# Editing a minibinder against ribosomal protein bS6

The target is small ribosomal subunit protein bS6 from *Trichlorobacter lovleyi*.

Target sequence: MRKYETIFILQPDLAEDDVKSVTDKVQDVVASLKGDFHRLDDWGTRKLAYAIRKFPRGRYYYLRFDGGAQLVAELERRLRLDEKVLRFLSVNITDEPEKKVAERKPVIEAAEAPEAAEAAAE

Starting binder: NEEEGWQEGETLEERREKLLDIFRALRDRIKERGELYLSNMFRKVARMLKKQFGYSEEDIERELQ

This is the structural model for those sequences.
């Protein structure tokens, strides 16, 4: 079971029932595919660097869950099809290759790379 | 590979804009609210910007300001 974080961004002025339909859907997908739901946080409305579909702002949600690749694929499929969702990004935070970045950059032998990577992400 | 984070149908420019917006949101949650559990995602998004769009370490540090 892998650890995931997903950020999804909703239209800024949705009725709370519409927001709930999205957040319920997300939780239902995690449960239905036997994922482990940890938290879903409302980060509020934030300015977007470039307007999306004429929306200059988006309502950010942060989702933390565990599951297989099939779960994250279905979650993203559902988010992609939902008109209320402007953008989303999922990240696998159990990434062993990043902690072993020697394969791409011999930085894994440089233990300080994770510390410097707050600016560089090597 | 989950590190890529591509959304189907996304243009290259749309992906860059998405990564920047999410990077800034993560930065703000960590910096202003001390939510350090976001550090892994923050680093991965920064790595995506560097590898997929050629951002330098200086570019990433400038975004931290």
């Amino acid at each position: 079971m892998r650890k995931y974080e997903t950020i999804f961004i909703l239209q800024p002025d949705l009725a709370e029932d519409d927001v709930k339909s999205v957040t319920d859907k997300v939780q239902d997908v995690v449960a239905s595919l036997k994922g482990d739901f940890h938290r879903l946080d409302d980060w509020g409305t934030r300015k977007l660097a470039y307007a999306i579909r004429k929306f200059p702002r988006g309502r950010y949600y942060y989702l933390r869950f565990d599951g297989g690749a099939q779960l994250v694929a279905e979650l993203e499929r559902r988010l992609r099809l939902d008109e209320k969702v402007l953008r989303f990004l999922s990240v696998n935070i159990t990434d062993e290759p990043e902690k072993k970045v020697a394969e791409r950059k011999p930085v894994i032998e440089a233990a300080e790379a994770p510390e410097a990577a707050e600016a560089a992400a090597e | 590979n989950e590190e890529e984070g591509w959304q189907e149908g996304e243009t290259l420019e749309e992906r860059r804009e998405k990564l920047l917006d999410i990077f800034r949101a993560l930065r703000d949650r960590i910096k202003e609210r001390g939510e350090l559990y976001l550090s892994n995602m923050f680093r991965k998004v920064a790595r995506m910007l560097k590898k997929q769009f050629g951002y330098s370490e200086e570019d990433i540090e400038r975004e931290l300001q």

All structures and effects on binding described here are computed predictions, not measurements.

## 1. What does Q7M+A46L+I60L do?

It is predicted to be harmless but no help, so the starting design remains the template, the best design so far and the one that receives the next edits. In the binder's opening loop, Q7 rests against target F88, whereas M7 only grazes target R80. The new leucines, in helices 2 and 3, make no lasting contact with the target.

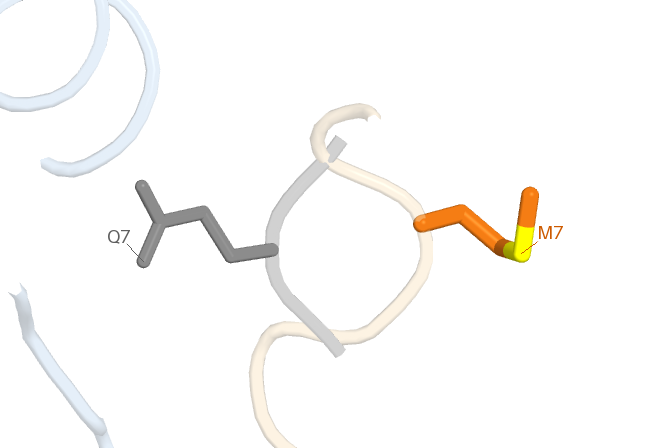
Q7M, with the old binder overlaid on the new pose, the old side chain gray and the new one orange; target residues, blue in close-ups, are too distant to appear here. These views use one predicted model apiece and draw its polar contacts as dashes; the text follows the consensus of the predictions, so the two can differ.

## 2. How does D21R+I60V fare?

This candidate is predicted to bind far more weakly. In helix 1 of the template, D21 touches target L48 and hydrogen-bonds to the backbone of target A49. After the edits, the binder cannot be placed reliably. Arginine may be unwelcome near the target's basic residues, though the remote I60V could also contribute.

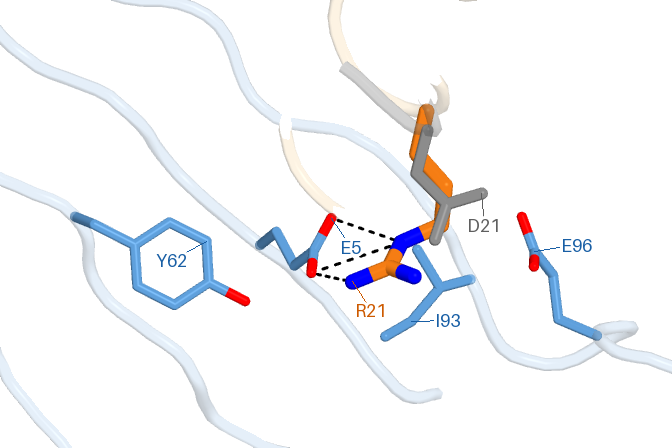
D21R, with the old binder overlaid on the new pose, and target E5, Y62, I93 and E96.

## 3. What comes of K18Y+D21M+V45F?

The trio is expected to reduce affinity. In helix 1, Y18 lies against target R87 and L89, and M21 against target L48, A49 and Y60. F45, in helix 2, also reaches L89. But the hydrogen bonds from K18 and D21 to the target backbone, at F88 and A49, are gone, and the added hydrophobic contact apparently fails to compensate.

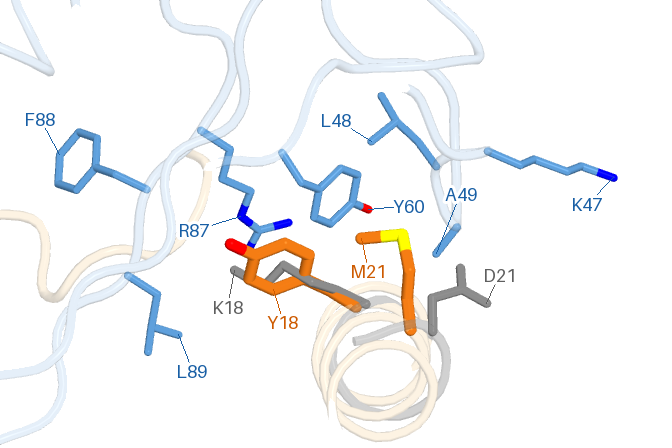
D21M and K18Y, with the old binder overlaid, near target L48, A49, Y60, R87, F88 and L89.

## 4. Does Q7W+K51Q+I60Y make a difference?

Predicted binding stays about the same. The binder's W7 spreads beyond target F88 to R80, L86 and R87, while its positions 51 and 60 stay off the interface. The pose shifts and binder E17 loses its salt bridge to target R87, so the wider loop contact may be just a trade.

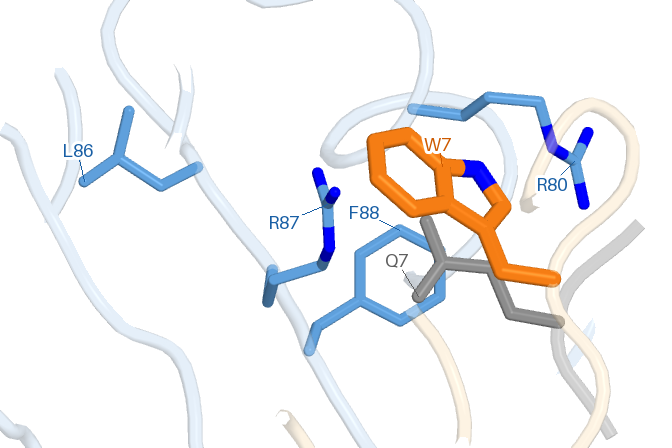
Q7W beside target R80, L86, R87 and F88.

## 5. What happens with D21W+K50Y?

The pair scores about level with the template. Binder W21 gives up the hydrogen bond to target A49 but covers target L48, Y50, I52 and R87, and its backbone bonds to target Y60. The broad ring may repay the lost bond. The binder's own new Y50, in helix 2, meets target I108.

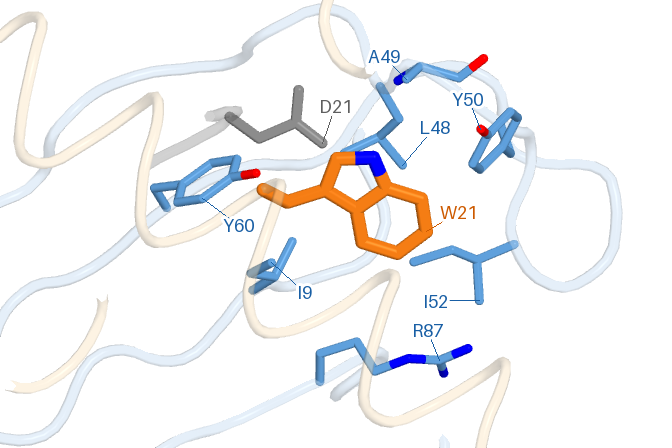
D21W among target L48, A49, Y50, I52, Y60 and R87.

## 6. Where does A25Q+M41I land?

It is expected to leave affinity about unchanged. In helix 1, Q25 keeps alanine's contacts with target W43, R46 and Y60 and adds a hydrogen bond to R46. In helix 2, I41 sits against target E5, I7 and V91, as methionine does. Losses elsewhere, including binder Y37's hydrogen bond to target R39, may offset any gain.

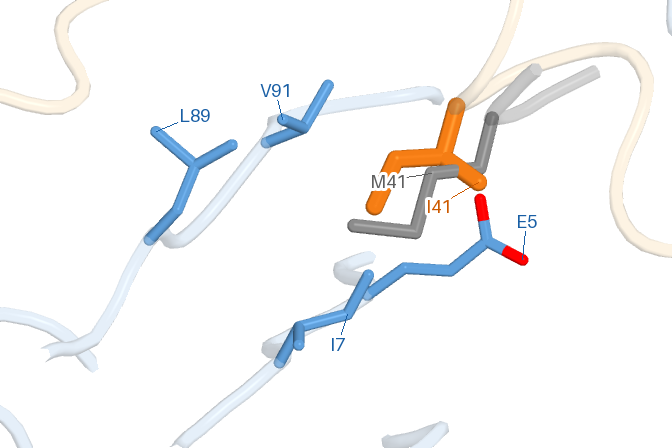
M41I against target E5, I7, L89 and V91.

## 7. What is the effect of Q7E+R43K+K51E?

These edits are predicted to be harmless, with no benefit. Binder E7 still leans on target F88, and binder E51 stays clear of the interface. K43 preserves a positive charge on helix 2 and forms a salt bridge with target E98, perhaps too exposed to water to be worth much.

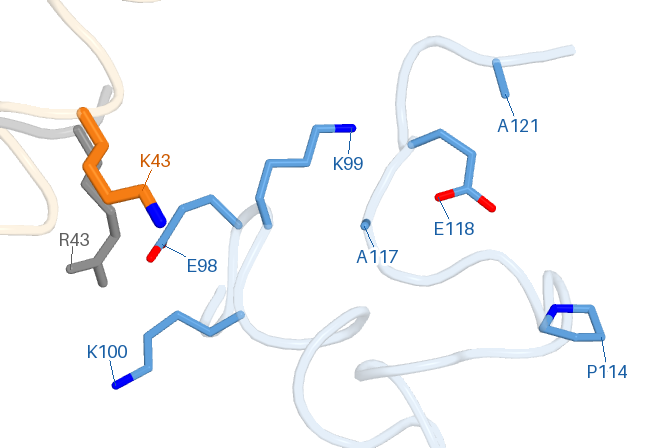
R43K with target residues including E98, K99 and K100.

## 8. How does Y37R+M41F compare with the template?

It is predicted to bind about as tightly. Binder Y37 touches target Y62 and hydrogen-bonds to target R39; arginine loses this and puts like charges close together. Meanwhile, binder F41 extends methionine's footprint on the target's strands to T6 and L89. A loss and a gain on helix 2 may be cancelling.

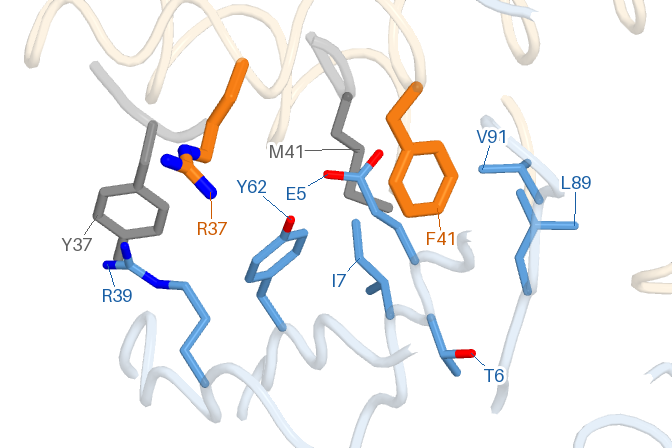
M41F and Y37R with target E5, T6, I7, R39, Y62, L89 and V91.

## 9. Does R24M+L64Q change anything?

Expected affinity hardly moves. Binder position 24, in helix 1, only skims target R46 and A49 with either side chain, and Q64, in helix 3, just brushes A49. Both seem too peripheral here to matter much.

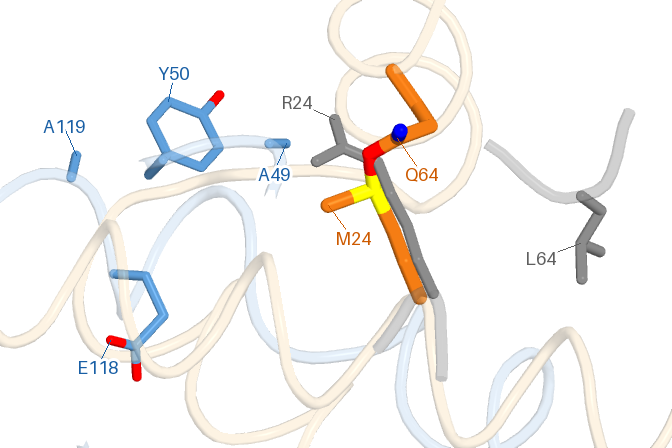
R24M and L64Q near target A49, Y50, E118 and A119.

## 10. What follows from R16A+R47W?

The pair is predicted to diminish binding. Binder position 16 has no stable partner before or after, while W47, in helix 2, picks up A113, P114 and A117 in the target's tail. As the pose shifts, binder K18 loses its hydrogen bond to target F88, and binder E17 its salt bridge to target R87. Contact with a probably flexible tail looks like a poor exchange.

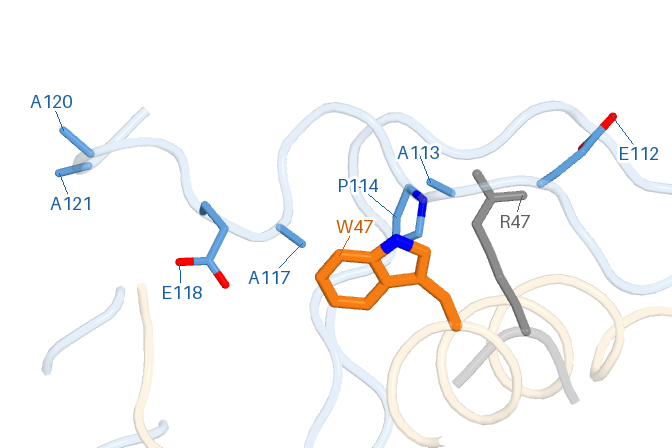
R47W with target residues including A113, P114 and A117.

## 11. How does D21W+L64K turn out?

It scores about the same as the template. Binder W21 again swaps a hydrogen bond for broad contact with the target loop, here L48, A49, Y50 and I52. K64, near the binder's end, reaches target E115 to no evident advantage.

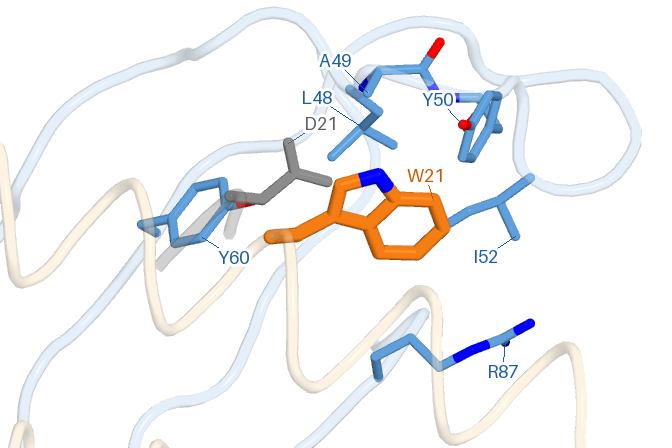
D21W beside target L48, A49, Y50, I52, Y60 and R87.

## 12. What does K18M+D21M+M41V do?

This combination is predicted to be harmful. Binder M18 still touches target R87, and binder M21 target L48, but neither side chain reproduces the hydrogen bond to the target backbone. The shorter V41 also loses touch with target I7. Any of these could matter, and the missing bonds echo candidate 3.

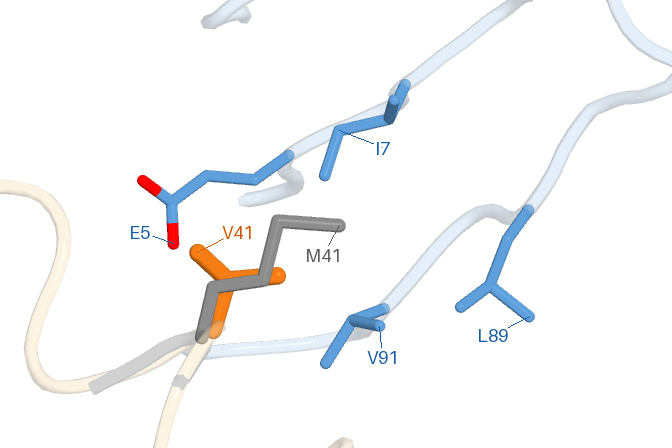
M41V with target E5, I7, L89 and V91.

## 13. Where does K18L+L26I+K50Y stand?

It scores slightly below the template. Binder L18 stays against target R87 but lacks lysine's amino group to bond with the backbone of target F88, a plausible cause of the dip. Binder I26 retains leucine's contacts with target I7 and W43, although binder I22 slips away from I7. The tyrosine at binder position 50 finds no steady partner.

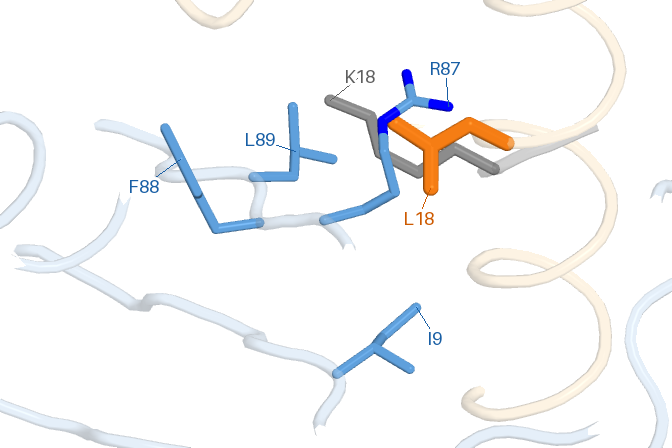
K18L near target I9, R87, F88 and L89.

## 14. What comes of I22M+M41V+I60W?

The candidate is predicted to bind more weakly. In helix 1, M22 keeps contact with target I7 and L89 and adds F88, but binder L19 lets go of L89. Binder W60 stays away from the target. As in candidate 12, V41 no longer reaches target I7, which suggests valine is too small, though it is never tested alone.

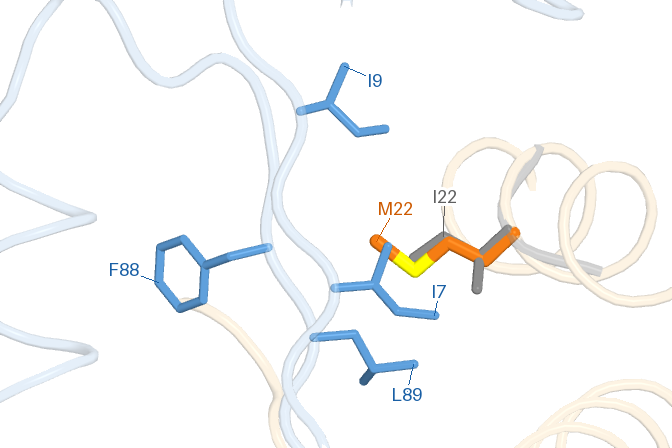
I22M, with the old binder overlaid, and target I7, I9, F88 and L89.

## 15. How does D21W+R43L fare?

It is expected to reduce affinity sharply. Binder W21 lies against target A49, Y50, I52 and R87, without aspartate's hydrogen bond or its contact with L48. Binder L43 touches target A119, and binder E17 loses both target Y50 and R87.

D21W is tolerated in candidates 5 and 11, so suspicion falls on R43L or the combination. Removing a positive charge near the target's acidic residues may hurt, but R43 has no steady contact in the template, and the contacts do not explain so large a drop.

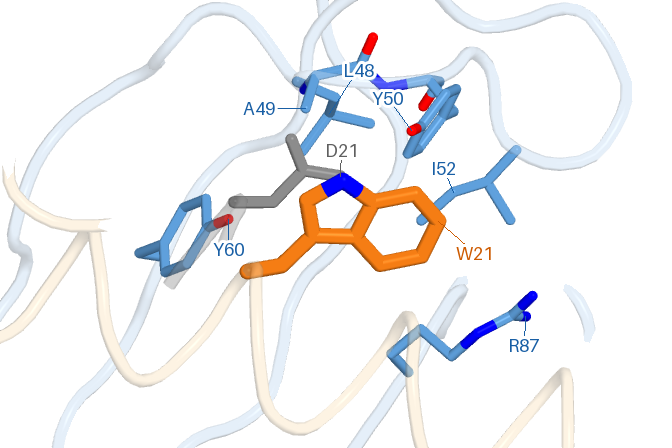
D21W with target L48, A49, Y50, I52, Y60 and R87.

## 16. What happens with R24V+Y37H+S39E?

The trio is predicted to boost binding and becomes the new template. In helix 2, H37 keeps tyrosine's contact with target Y62 and exchanges target R39 for V101. Binder E39 forms a salt bridge with target K99, where serine had no partner, while binder V24 merely grazes target R46.

In the adjusted pose, binder L20 meets target Y50, and binder N40 hydrogen-bonds to the backbone of target P97. The gain may come from this overall reseating and cannot be assigned to one edit.

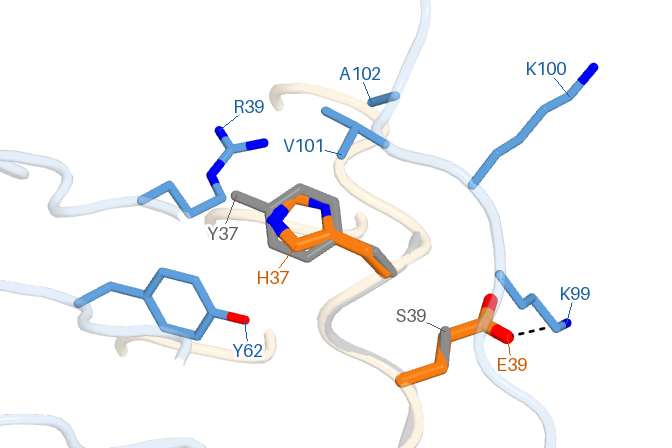
Y37H and S39E, with the old binder overlaid, near target R39, Y62, K99 and V101.

## 17. What is the effect of D21N+N40S?

This candidate is predicted to bind slightly more tightly, and both edits join the template. Binder N21 keeps the hydrogen bond to the backbone of target A49 and adds one to that of Y50, while its own backbone bonds to target Y60. Asparagine's amide can both donate and accept hydrogen bonds, which may suit this loop better than a carboxylate.

In helix 2, S40 bonds to target E96 in place of P97 and may share the credit. Binder E39's salt bridge to target K99 disappears, so it seems dispensable.

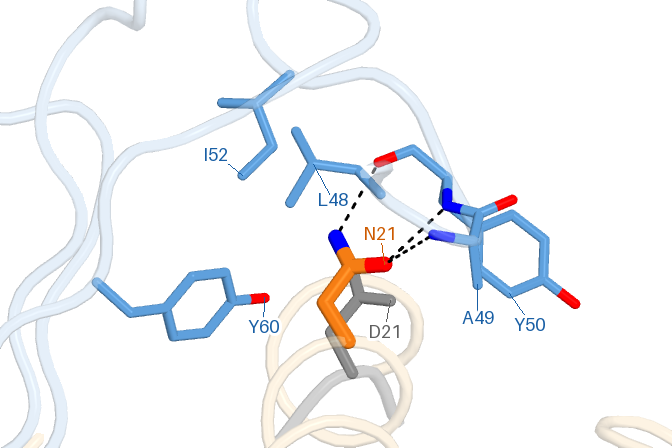
D21N beside target L48, A49, Y50, I52 and Y60.

## 18. Does E3D+K51R make a difference?

The pair is expected to enhance affinity and is carried into the template. Both edits preserve charge, and neither binder position, 3 in the opening loop or 51 in helix 2, holds on to the target before or after. The pose shifts, but the contacts offer no explanation for the gain.

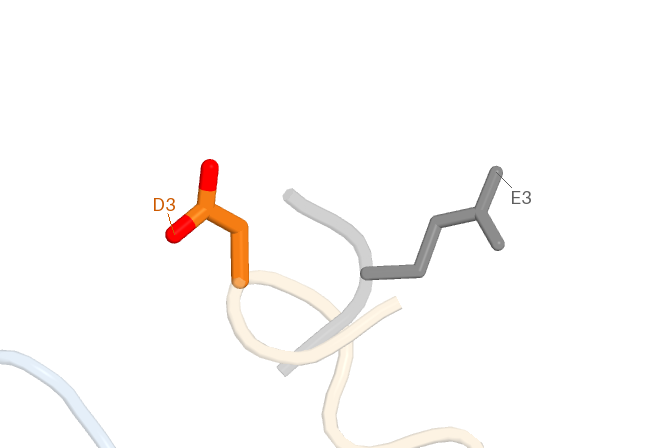
E3D, with the old binder overlaid and no target residue near enough to draw.

## 19. How does R15M+I60L turn out?

It scores about level with the template and is not kept. Neither position, in helices 1 and 3, engages the target with its old or new side chain. Contacts gained elsewhere, including a salt bridge from binder E14 to target R87, bring no clear predicted benefit.

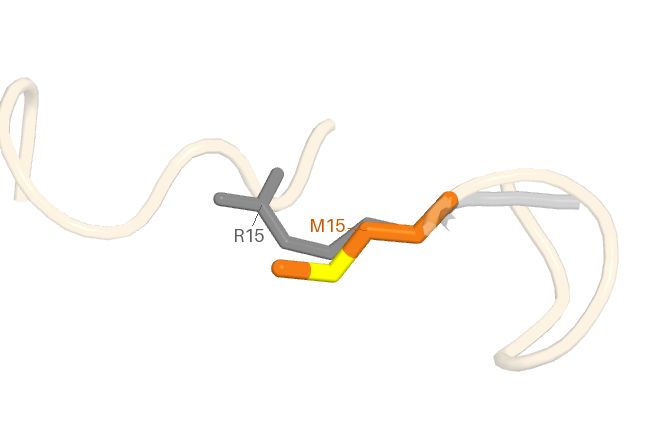
R15M, with no target residue near enough to draw.

## The resulting design

The best design is candidate 18, which carries E3D+D21N+R24V+Y37H+S39E+N40S+K51R. It scores far above the starting binder, and its interface is modelled with confidence.

Final binder: NEDEGWQEGETLEERREKLLNIFVALRDRIKERGELHLESMFRKVARMLKRQFGYSEEDIERELQ

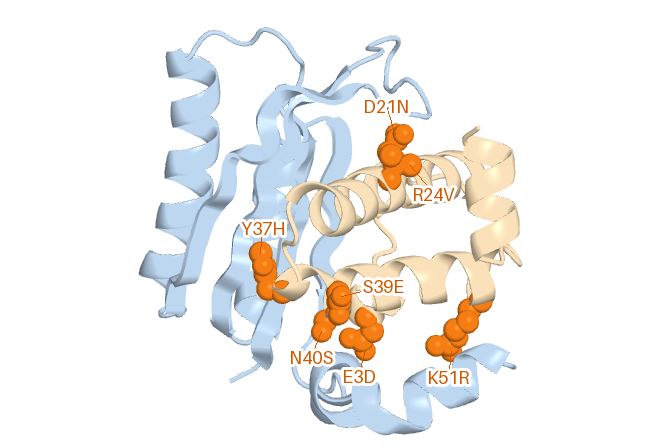
The final complex, with the target pale blue, the binder pale orange and the side chains that differ from the start as orange spheres.

## What bS6 wants from a binder

The predictions favor a hydrophobic core laid across the target's strands. Binder L19, I22, L26 and M41 together cover target I7, L89 and V91, while binder A25, R29, H37 and L38 meet the aromatic patch of target W43, Y60 and Y62. Position 41 appears to accept methionine, isoleucine or phenylalanine, whereas both candidates with valine score lower.

Around that core, they favor side chains that hydrogen-bond to the target's backbone: binder K18 to F88, binder N21 to A49 and Y50, and binder K44 to N92. Complementary charges complete the final interface, with binder D28 facing target R46 and binder R43 and K44 facing target E96.

Because edits always come in groups, the cautions are inferences. The predictions argue against replacing K18 with a hydrophobic or aromatic residue, putting arginine or methionine at binder position 21, and exchanging the positive charge at 43 for leucine. They also give no reason to add bulk for its own sake: no candidate with a new tryptophan scores above its template.